Redesigning a nanobody against a GAF domain-containing protein

The target was a GAF domain-containing protein from Alteromonadaceae.

Target sequence: MLSKSPISTSLLTKQQLLSVIDAQTEIIRKHLNPTQIMERMAELASDLTFASGGVVELAEGDEMVYMAATGLARNNIGLRLKANTSLSGLCIQKGQVLNCQDANTDNRVDAEACERVGLRSMLVVPLQTDGQLVGVLKVFSAKTNAFDDVDVQILQLIASVISAAIASGGAR

Starting nanobody, numbered sequentially along the chain: EVQLVESGGGLVQAGGSLRLSCVASGIILSTFYVAWYRQPPGNERDWVATIIDDKTTYADSVKGRFTVSRDNAKNTLYLQMNSLEPEDTATYYCWDFYRNIWGQGTLVTVSS

Backbone model:
């Protein structure tokens, strides 16, 4: 592959692409519901980016709610955080990928909260259905500067799978 | 027109029960993600209970006392509230994820 896309897909390895395809096939073959898809996709995102954990968060009112969580975050399913004070909420507000290279120096994140769980960097991409920003896919790491442009492409691909799954839940 | 309408509120003695209803019109309630919130007098709106897919979750303050359910045939979301306490006094709202809309609310007053 070399890409006509403004986002260079040539950065993805064959193994990364095959892993996404295998996960999409599993979703279809097993008829996974949106919750199961979010769980599987958070796991895949963490695995493919070598993260310390992955999270899918959905916007509910003025909060972000942890719908699926893996790794260091796996006990945080159901956690609710105010959107206006979080990097995830900022991601939805801007509609942009946000890459926090170091939680200790990034004013957008709660450095004390990150220190308590050992987080040093994170990558957040928006989830969008029918033109609405409805949540985020996030990965994080105990290392600084853990996520690059390849990881962004991986998360954006996985986010598109998640977005499609939650769009089928009755918006029409 | 698209709207959510809550009903079933009222005055009740502590220890009592109420069942709230939220009826959607102009839309079908999301089968994925719907919730109840409440706003105590003079305070911010607080989360109460959520249905996501076939799973229900509850705020710690209402666990074991409140039950959320839905009847798809009636396009209605329910909140059964038992063992009510004065701290449950609030206006209760239903919410739909996909349309990000709220109802007008129904007032619940729990007297001691």
């Amino acid at each position: 592959m070399l890409s006509k896309s403004p986002i260079s897909t040539s950065l993805l390895t064959k193994q990364q692409l095959l892993s996404v395809i295998d996960a999409q096939t599993e979703i279809i073959r097993k008829h996974l519901n949106p919750t199961q898809i979010m769980e599987r996709m958070a796991e895949l995102a963490s695995d493919l980016t070598f993260a310390s954990g992955g999270v899918v968060e959905l916007a509910e009112g003025d909060e972000m709610v942890y719908m699926a969580a893996t790794g260091l975050a796996r006990n945080n399913i159901g956690l609710r955080l105010k959107a206006n004070t979080s990097l995830s909420g900022l991601c939805i507000q801007k509609g942009q990928v946000l890459n926090c290279q170091d939680a200790n120096t990034d004013n957008r994140v709660d450095a004390e909260a990150c220190e308590r769980v050992g987080l040093r960097s994170m990558l957040v991409v928006p989830l969008q259905t029918d033109g609405q920003l409805v949540g985020v896919l996030k990965v994080f790491s105990a290392k600084t500067n853990a996520f690059d442009d390849v990881d962004v492409q991986i998360l954006q691909l996985i986010a598109s799978v998640i977005s499609a799954a939650i769009a089928s839940g009755g918006a029409r | 027109e698209v709207q959510l309408v809550e009903s079933g509120g009222g005055l009740v003695q502590a220890g009592g029960s109420l069942r709230l209803s939220c009826v959607a019109s102009g839309i079908i309630l999301s089968t994925f993600y719907v919730a109840w919130y409440r706003q105590p007098p003079g305070n911010e709106r607080d989360w109460v209970a959520t249905i996501i897919d076939d799973k229900t979750t509850y705020a710690d303050s209402v666990k074991g006392r409140f039950t959320v359910s839905r009847d798809n045939a009636k396009n209605t979301l329910y909140l059964q509230m038992n063992s009510l306490e004065p701290e449950d006094t609030a206006t209760y709202y239903c919410w739909d994820f996909y349309r990000n809309i709220w109802g007008q609310g129904t007032l619940v007053t729990v007297s001691s």

All structures and binding outcomes here came from computation, and none was measured.

Step 1. Lys55Asn in CDR2 and Tyr98Thr in CDR3 brought a large predicted loss against the starting design, with no reliable pose. Lys55 had lacked a steady contact, but Tyr98 had lain against the target's Ile166, Gly169 and Gly170, hydrogen bonding to the backbone of the first two. Threonine may have been too short to do likewise.

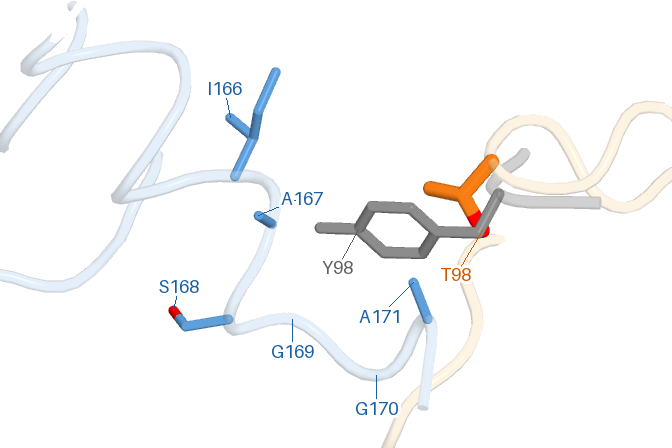
Tyr98Thr overlaid on the earlier pose near target Ile166 and Gly169, with the old side chain gray, the new one orange and target residues blue. Each close-up shows one of several predicted models, with close polar atoms joined by dashes; the description keeps to bonds found in a majority of the models.

Step 2. With Ser30His in CDR1 and Tyr98Met, computed binding went down sharply, and the model could not place the nanobody confidently. Ser30 had no lasting contact to lose. Methionine offered length but neither tyrosine's ring nor its hydroxyl, again suggesting a role for Tyr98.

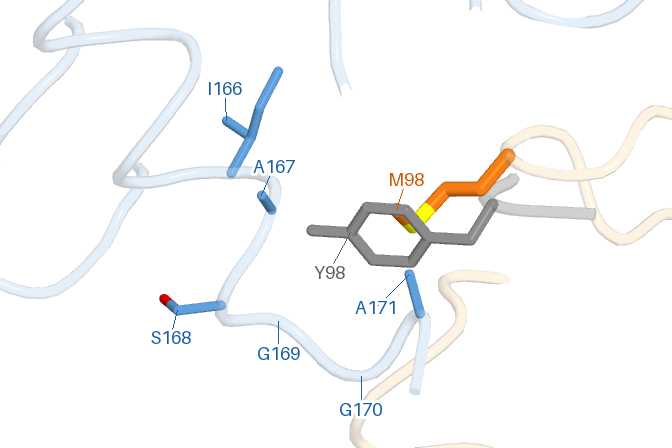
Tyr98Met overlaid on the earlier pose near target Ile166, Gly169 and Gly170.

Step 3. Ile52Tyr in CDR2 and Trp95Ile in CDR3 were strongly disfavored by the calculation. Ile52 had rested on the target's Met67, and Trp95 on its Glu60, both strand residues. One replacement added bulk and the other removed a broad ring, and either could have caused the uncertain pose that followed.

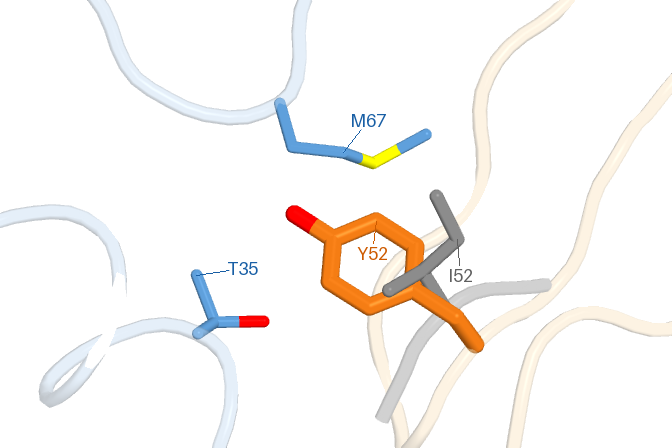
Ile52Tyr overlaid on the earlier pose near target Thr35 and Met67.

Step 4. Tyr33Arg in CDR1 with Arg99Pro in CDR3 was expected to hurt, and gave no dependable pose. Tyr33 had touched the target's Leu58, Glu60 and Met67 and hydrogen bonded to Glu60. Arginine can pair with glutamate, but probably covered the greasy neighbors poorly. Arg99 had no steady partner, though proline could have distorted its loop.

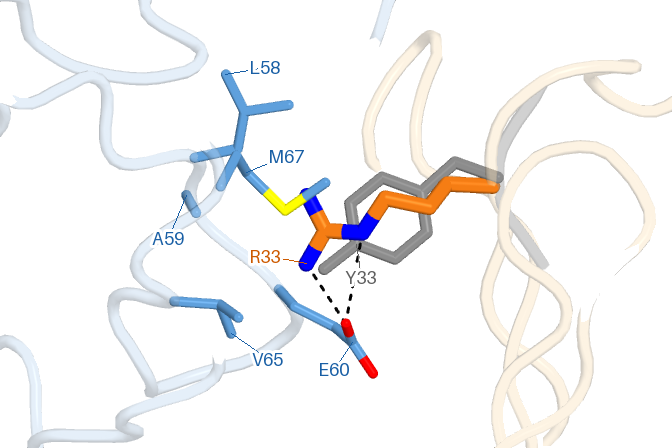
Tyr33Arg with target Leu58, Glu60 and Met67.

Step 5. Predicted binding was much weaker with Thr31Val and Phe32Ala in CDR1, and the pose became unreliable. Thr31 had hydrogen bonded to the backbone of the target's Gly169, while Phe32 had covered a hydrophobic patch formed by the target's Pro34, Met38, Leu58 and Ile166. Losing that ring offered a plausible explanation, though a hydroxyl went with it.

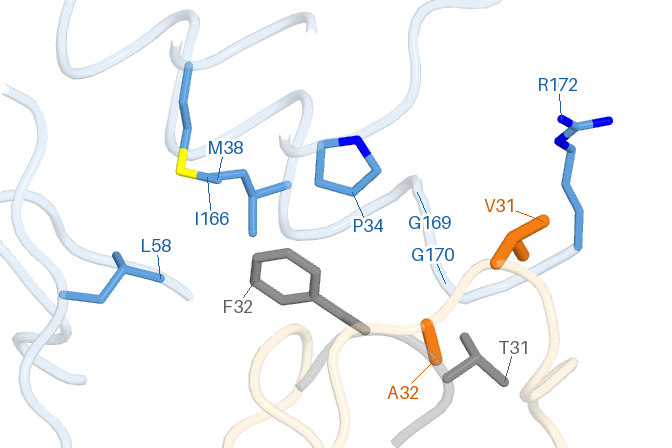
Phe32Ala and Thr31Val with target Pro34, Met38, Leu58, Ile166 and Gly169.

Step 6. Thr31Ser and Arg99Asn produced a predicted gain and entered the working design. Neither new residue held a steady contact, and both position 31 and Tyr98 lost their hold on the target's Gly169. Framework Trp47, however, gained a hydrogen bond to the target's Glu60. A small resettling may have helped, but the contacts at the replaced positions did not explain the result.

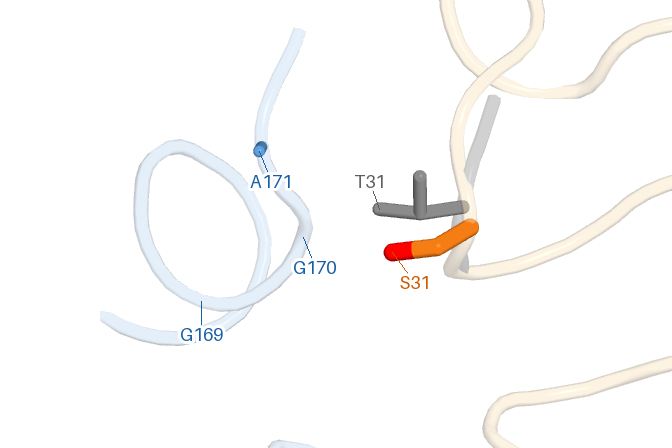
Thr31Ser with target Gly169, Gly170 and Ala171.

Step 7. Ser30Gly with Asp53Asn in CDR2 sent computed binding far down, leaving no trustworthy pose. Ser30 had only grazed the target's Gly170. Asp53 had touched the target's Asn33 and hydrogen bonded to both the backbone and side chain of its helical Thr35. Asparagine may have accepted those bonds less well, or glycine may have loosened CDR1.

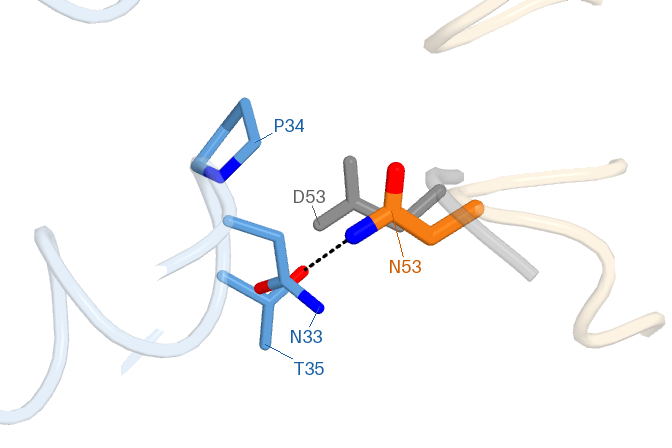
Asp53Asn with target Asn33, Pro34 and Thr35.

Step 8. Ser31Thr and Phe32Trp were expected to hurt badly, and no convincing pose emerged. Ser31 had no stable contact, and threonine there had been tolerated at the start. Suspicion therefore fell on tryptophan, which perhaps fitted the hydrophobic patch less well than Phe32 had.

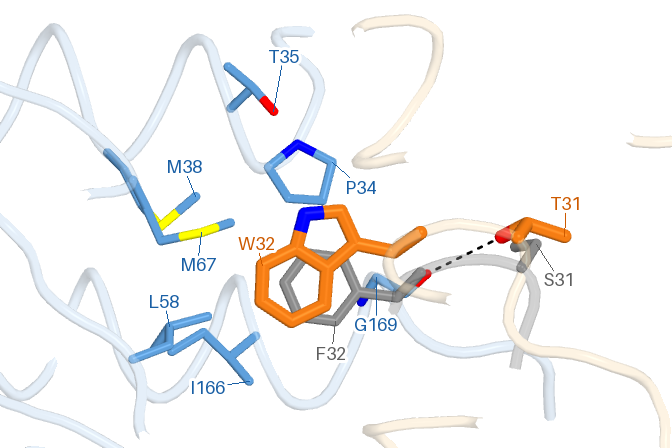
Phe32Trp and Ser31Thr with target Pro34, Met38, Leu58 and Ile166.

Step 9. A large predicted loss followed Ile52Pro and, in CDR3, Phe97Leu. Ile52 had leaned on the target's Met67, and Phe97 on its Leu58, Val134 and Ile166. Proline could have bent CDR2, while leucine offered less surface than the ring. With the pose in doubt, no new contacts could be read.

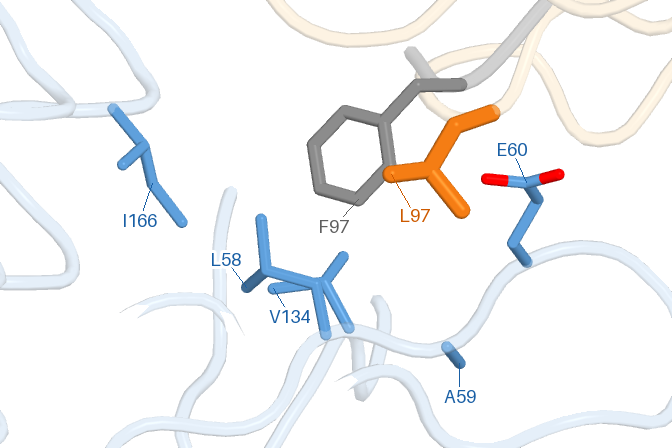
Phe97Leu overlaid on the earlier pose near target Leu58, Val134 and Ile166.

Step 10. Ile28Glu in CDR1 and Asn100Lys in CDR3 made predicted binding weaker. Ile28 had rested on the target's Arg172 and Asn100 had brushed its Gln132, but neither new residue found a partner. The pose shifted: Tyr98 picked up the target's Pro34 and Gly169, while Phe32 left its Met38, Leu58 and Ile166. Asp53 also approached the target's Glu39, so charge repulsion may have added to the lost packing.

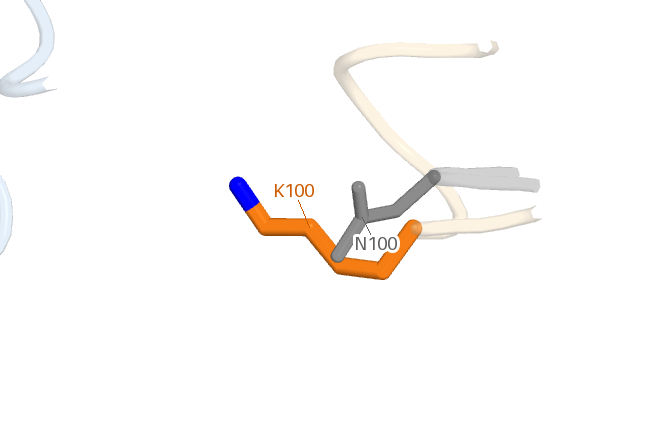
Asn100Lys with the old binder overlaid on the new pose, and no target residue near enough to draw.

Step 11. The calculation heavily disfavored Ile52Leu with Phe97Tyr and settled on no clear pose. Leucine only reshaped the side chain that had met the target's Met67. Tyrosine added a hydroxyl to a ring set against the target's Leu58, Val134 and Ile166, where a polar group might have found no partner.

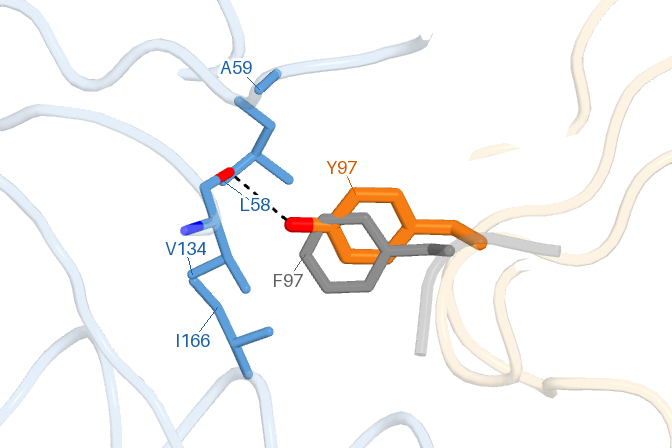
Phe97Tyr with target Leu58, Val134 and Ile166.

Step 12. Computed binding went up with Asp53Trp and Asp54Gly in CDR2, and both were carried forward. Position 53 traded its hydrogen bonds with the target's Thr35 for packing against its Pro34 and Met38, a nonpolar surface suited to a large ring. Phe32 left those residues and the target's Leu58. In the framework, Tyr37 gained contact with the target's Glu63 and a hydrogen bond to its Arg80, and the backbone of Arg45 bonded to its Lys82. Position 54 had no steady contact before or after, though glycine may have helped the loop turn.

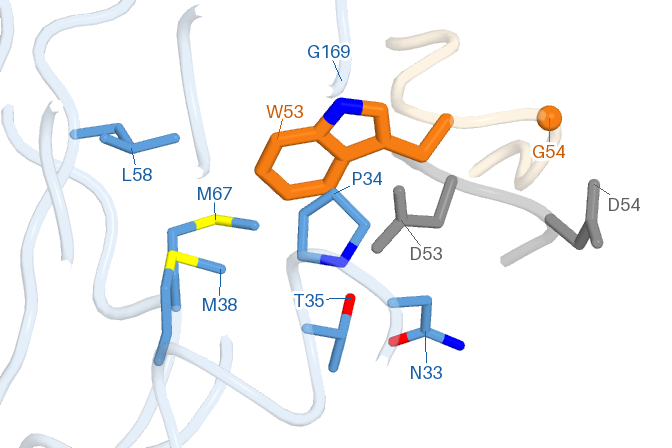
Asp53Trp and Asp54Gly with target Pro34, Thr35 and Met38.

Step 13. Phe32Trp with Trp53Asp gave a steep predicted loss. Position 32 moved from the target's Gly169 and Gly170 back to its Pro34, Met38 and Leu58, and Asp53 again hydrogen bonded to its Thr35. Some packing returned elsewhere, but Ala35 lost the target's Glu60, and Tyr37 lost its contacts with target Glu63 and Arg80. Covering the patch from position 53 seemed to suit the rest of the interface better.

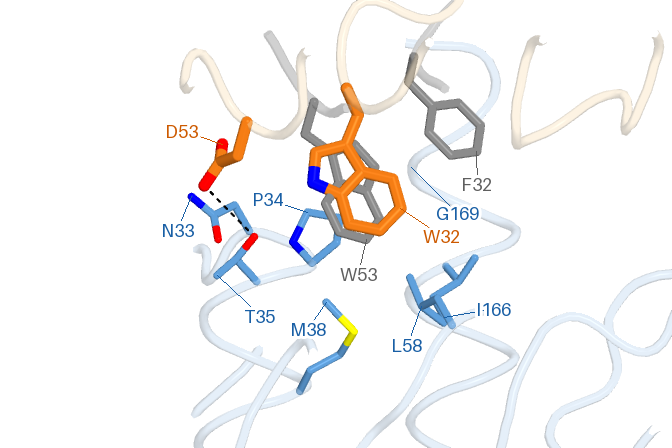
Trp53Asp and Phe32Trp with target Pro34, Thr35, Met38 and Leu58.

Step 14. Ile52Leu and Asn99Arg were favored by the calculation and joined the working design. Ile52 had by then only skimmed the target's Leu58 and Met67, whereas leucine settled against Met67. Position 99, previously unengaged, hydrogen bonded through its backbone to the target's Gln132. Phe32 lost the target's Gly169, but Tyr37 reached its Gly61 and Arg45 formed a salt bridge with its Asp62. Neither replacement could be credited alone, though leucine's acceptance here pointed toward Phe97Tyr as the trouble in step 11.

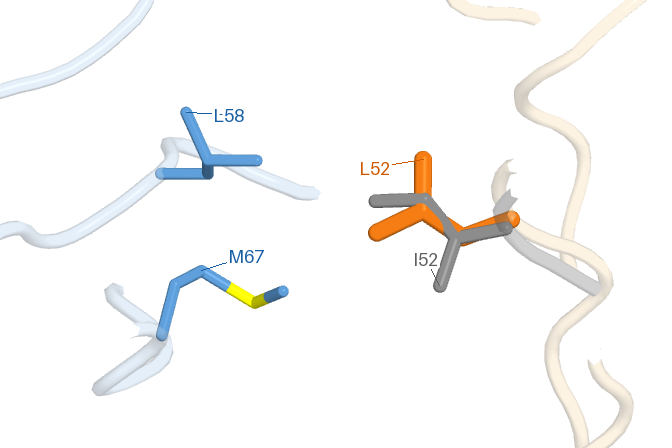
Ile52Leu with target Leu58 and Met67.

Step 15. Lys55Asn and Tyr98Thr, applied to this newer working design, left predicted binding far weaker. Position 55 had no steady contact either way, and Thr98 grazed the target's Gln132 just as Tyr98 had. The contacts offered no explanation, which also cast doubt on lost Tyr98 contacts as the whole story in steps 1 and 2.

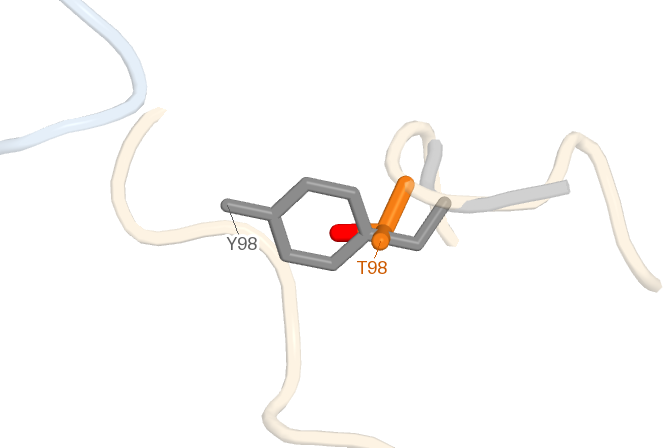
Tyr98Thr, with no target residue near enough to draw.

Step 16. Phe32Asn and Asn100Lys were expected to hurt considerably, and the pose could not be trusted. Phe32 had lain on the target's Gly170, and Asn100 had lightly touched its Gly61 and Gln132. A small polar residue may have been a poor substitute for a ring on glycine's exposed backbone, though lysine had also featured in the predicted loss of step 10.

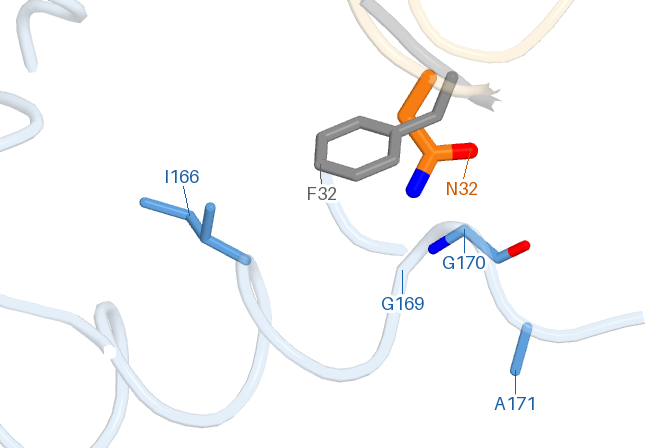
Phe32Asn overlaid on the earlier pose near target Ile166, Gly169 and Gly170.

Step 17. Computed binding fell steeply with Phe97Glu and Asn100Ser, leaving the pose unresolved. Phe97 had pressed on the target's Val134 and hydrogen bonded through its backbone to target Gln132, while Asn100 had made only glancing contacts. Glutamate probably suited neither the greasy valine nor the target's acidic Glu60 nearby.

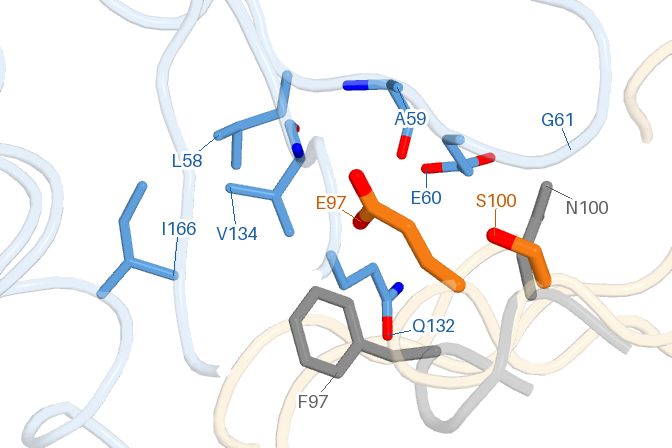
Phe97Glu and Asn100Ser overlaid on the earlier pose near target Glu60, Gln132 and Val134.

Step 18. Ala35Val in CDR1 and Asn100Gln brought a large predicted loss and no credible pose. Ala35 had sat against the target's Glu60, where valine may have crowded the surrounding hydrogen bonds. Asn100 had scarcely met the target's Gly61 and Gln132, yet every variant replacing it was disfavored, so a role in shaping the loop remained possible.

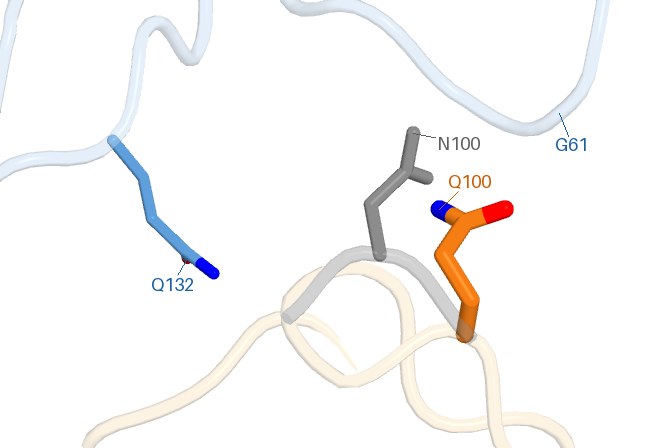
Asn100Gln with target Gly61 and Gln132.

The best design overall came from step 14, with a confidently modelled interface and much stronger predicted binding than the start. It carried Thr31Ser, Ile52Leu, Asp53Trp and Asp54Gly, with position 99 back at arginine.

Final sequence: EVQLVESGGGLVQAGGSLRLSCVASGIILSSFYVAWYRQPPGNERDWVATILWGKTTYADSVKGRFTVSRDNAKNTLYLQMNSLEPEDTATYYCWDFYRNIWGQGTLVTVSS

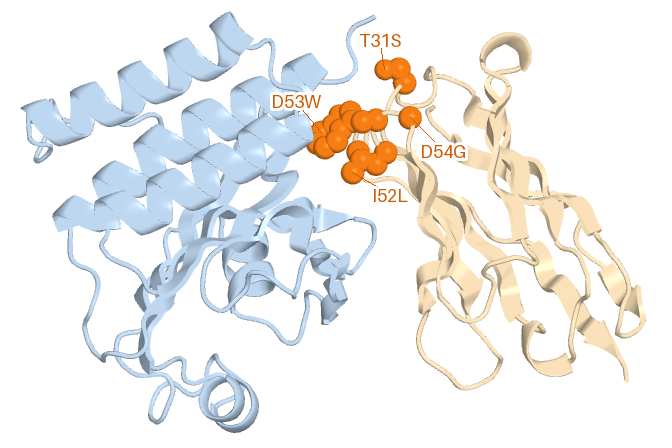
The final complex, with the target pale blue, the binder pale orange and side chains that differ from the start as orange spheres.

The predictions favored a binder built around the target's Glu60, with hydrogen bonds from Tyr33, Tyr37, Trp47 and Thr50, and packing from small Ala35 and broad Trp95. The framework did much of the work: Tyr37 also bonded to the target's Glu63, Arg45 paired with its Asp62, Trp47 lay on its Arg80 and Trp102 on its Gly61.

Around that polar center, the calculation preferred tryptophan at 53 over the target's Pro34, Met38, Ile166 and Gly169, leucine at 52 on its Met67, and phenylalanine at 97 on its Val134. Phe32 and Ser31 met the target's Gly170, while the backbone at 97 and 99 held its Gln132.

Disfavored variants included those that replaced Phe32, Tyr33, Trp95 or Phe97, enlarged Ala35, or put proline or tyrosine at 52. The predictions also favored leaving Tyr98 and Asn100 alone despite their faint final contacts. Since replacements always came in pairs, these preferences were firmer for the combinations than for any single residue.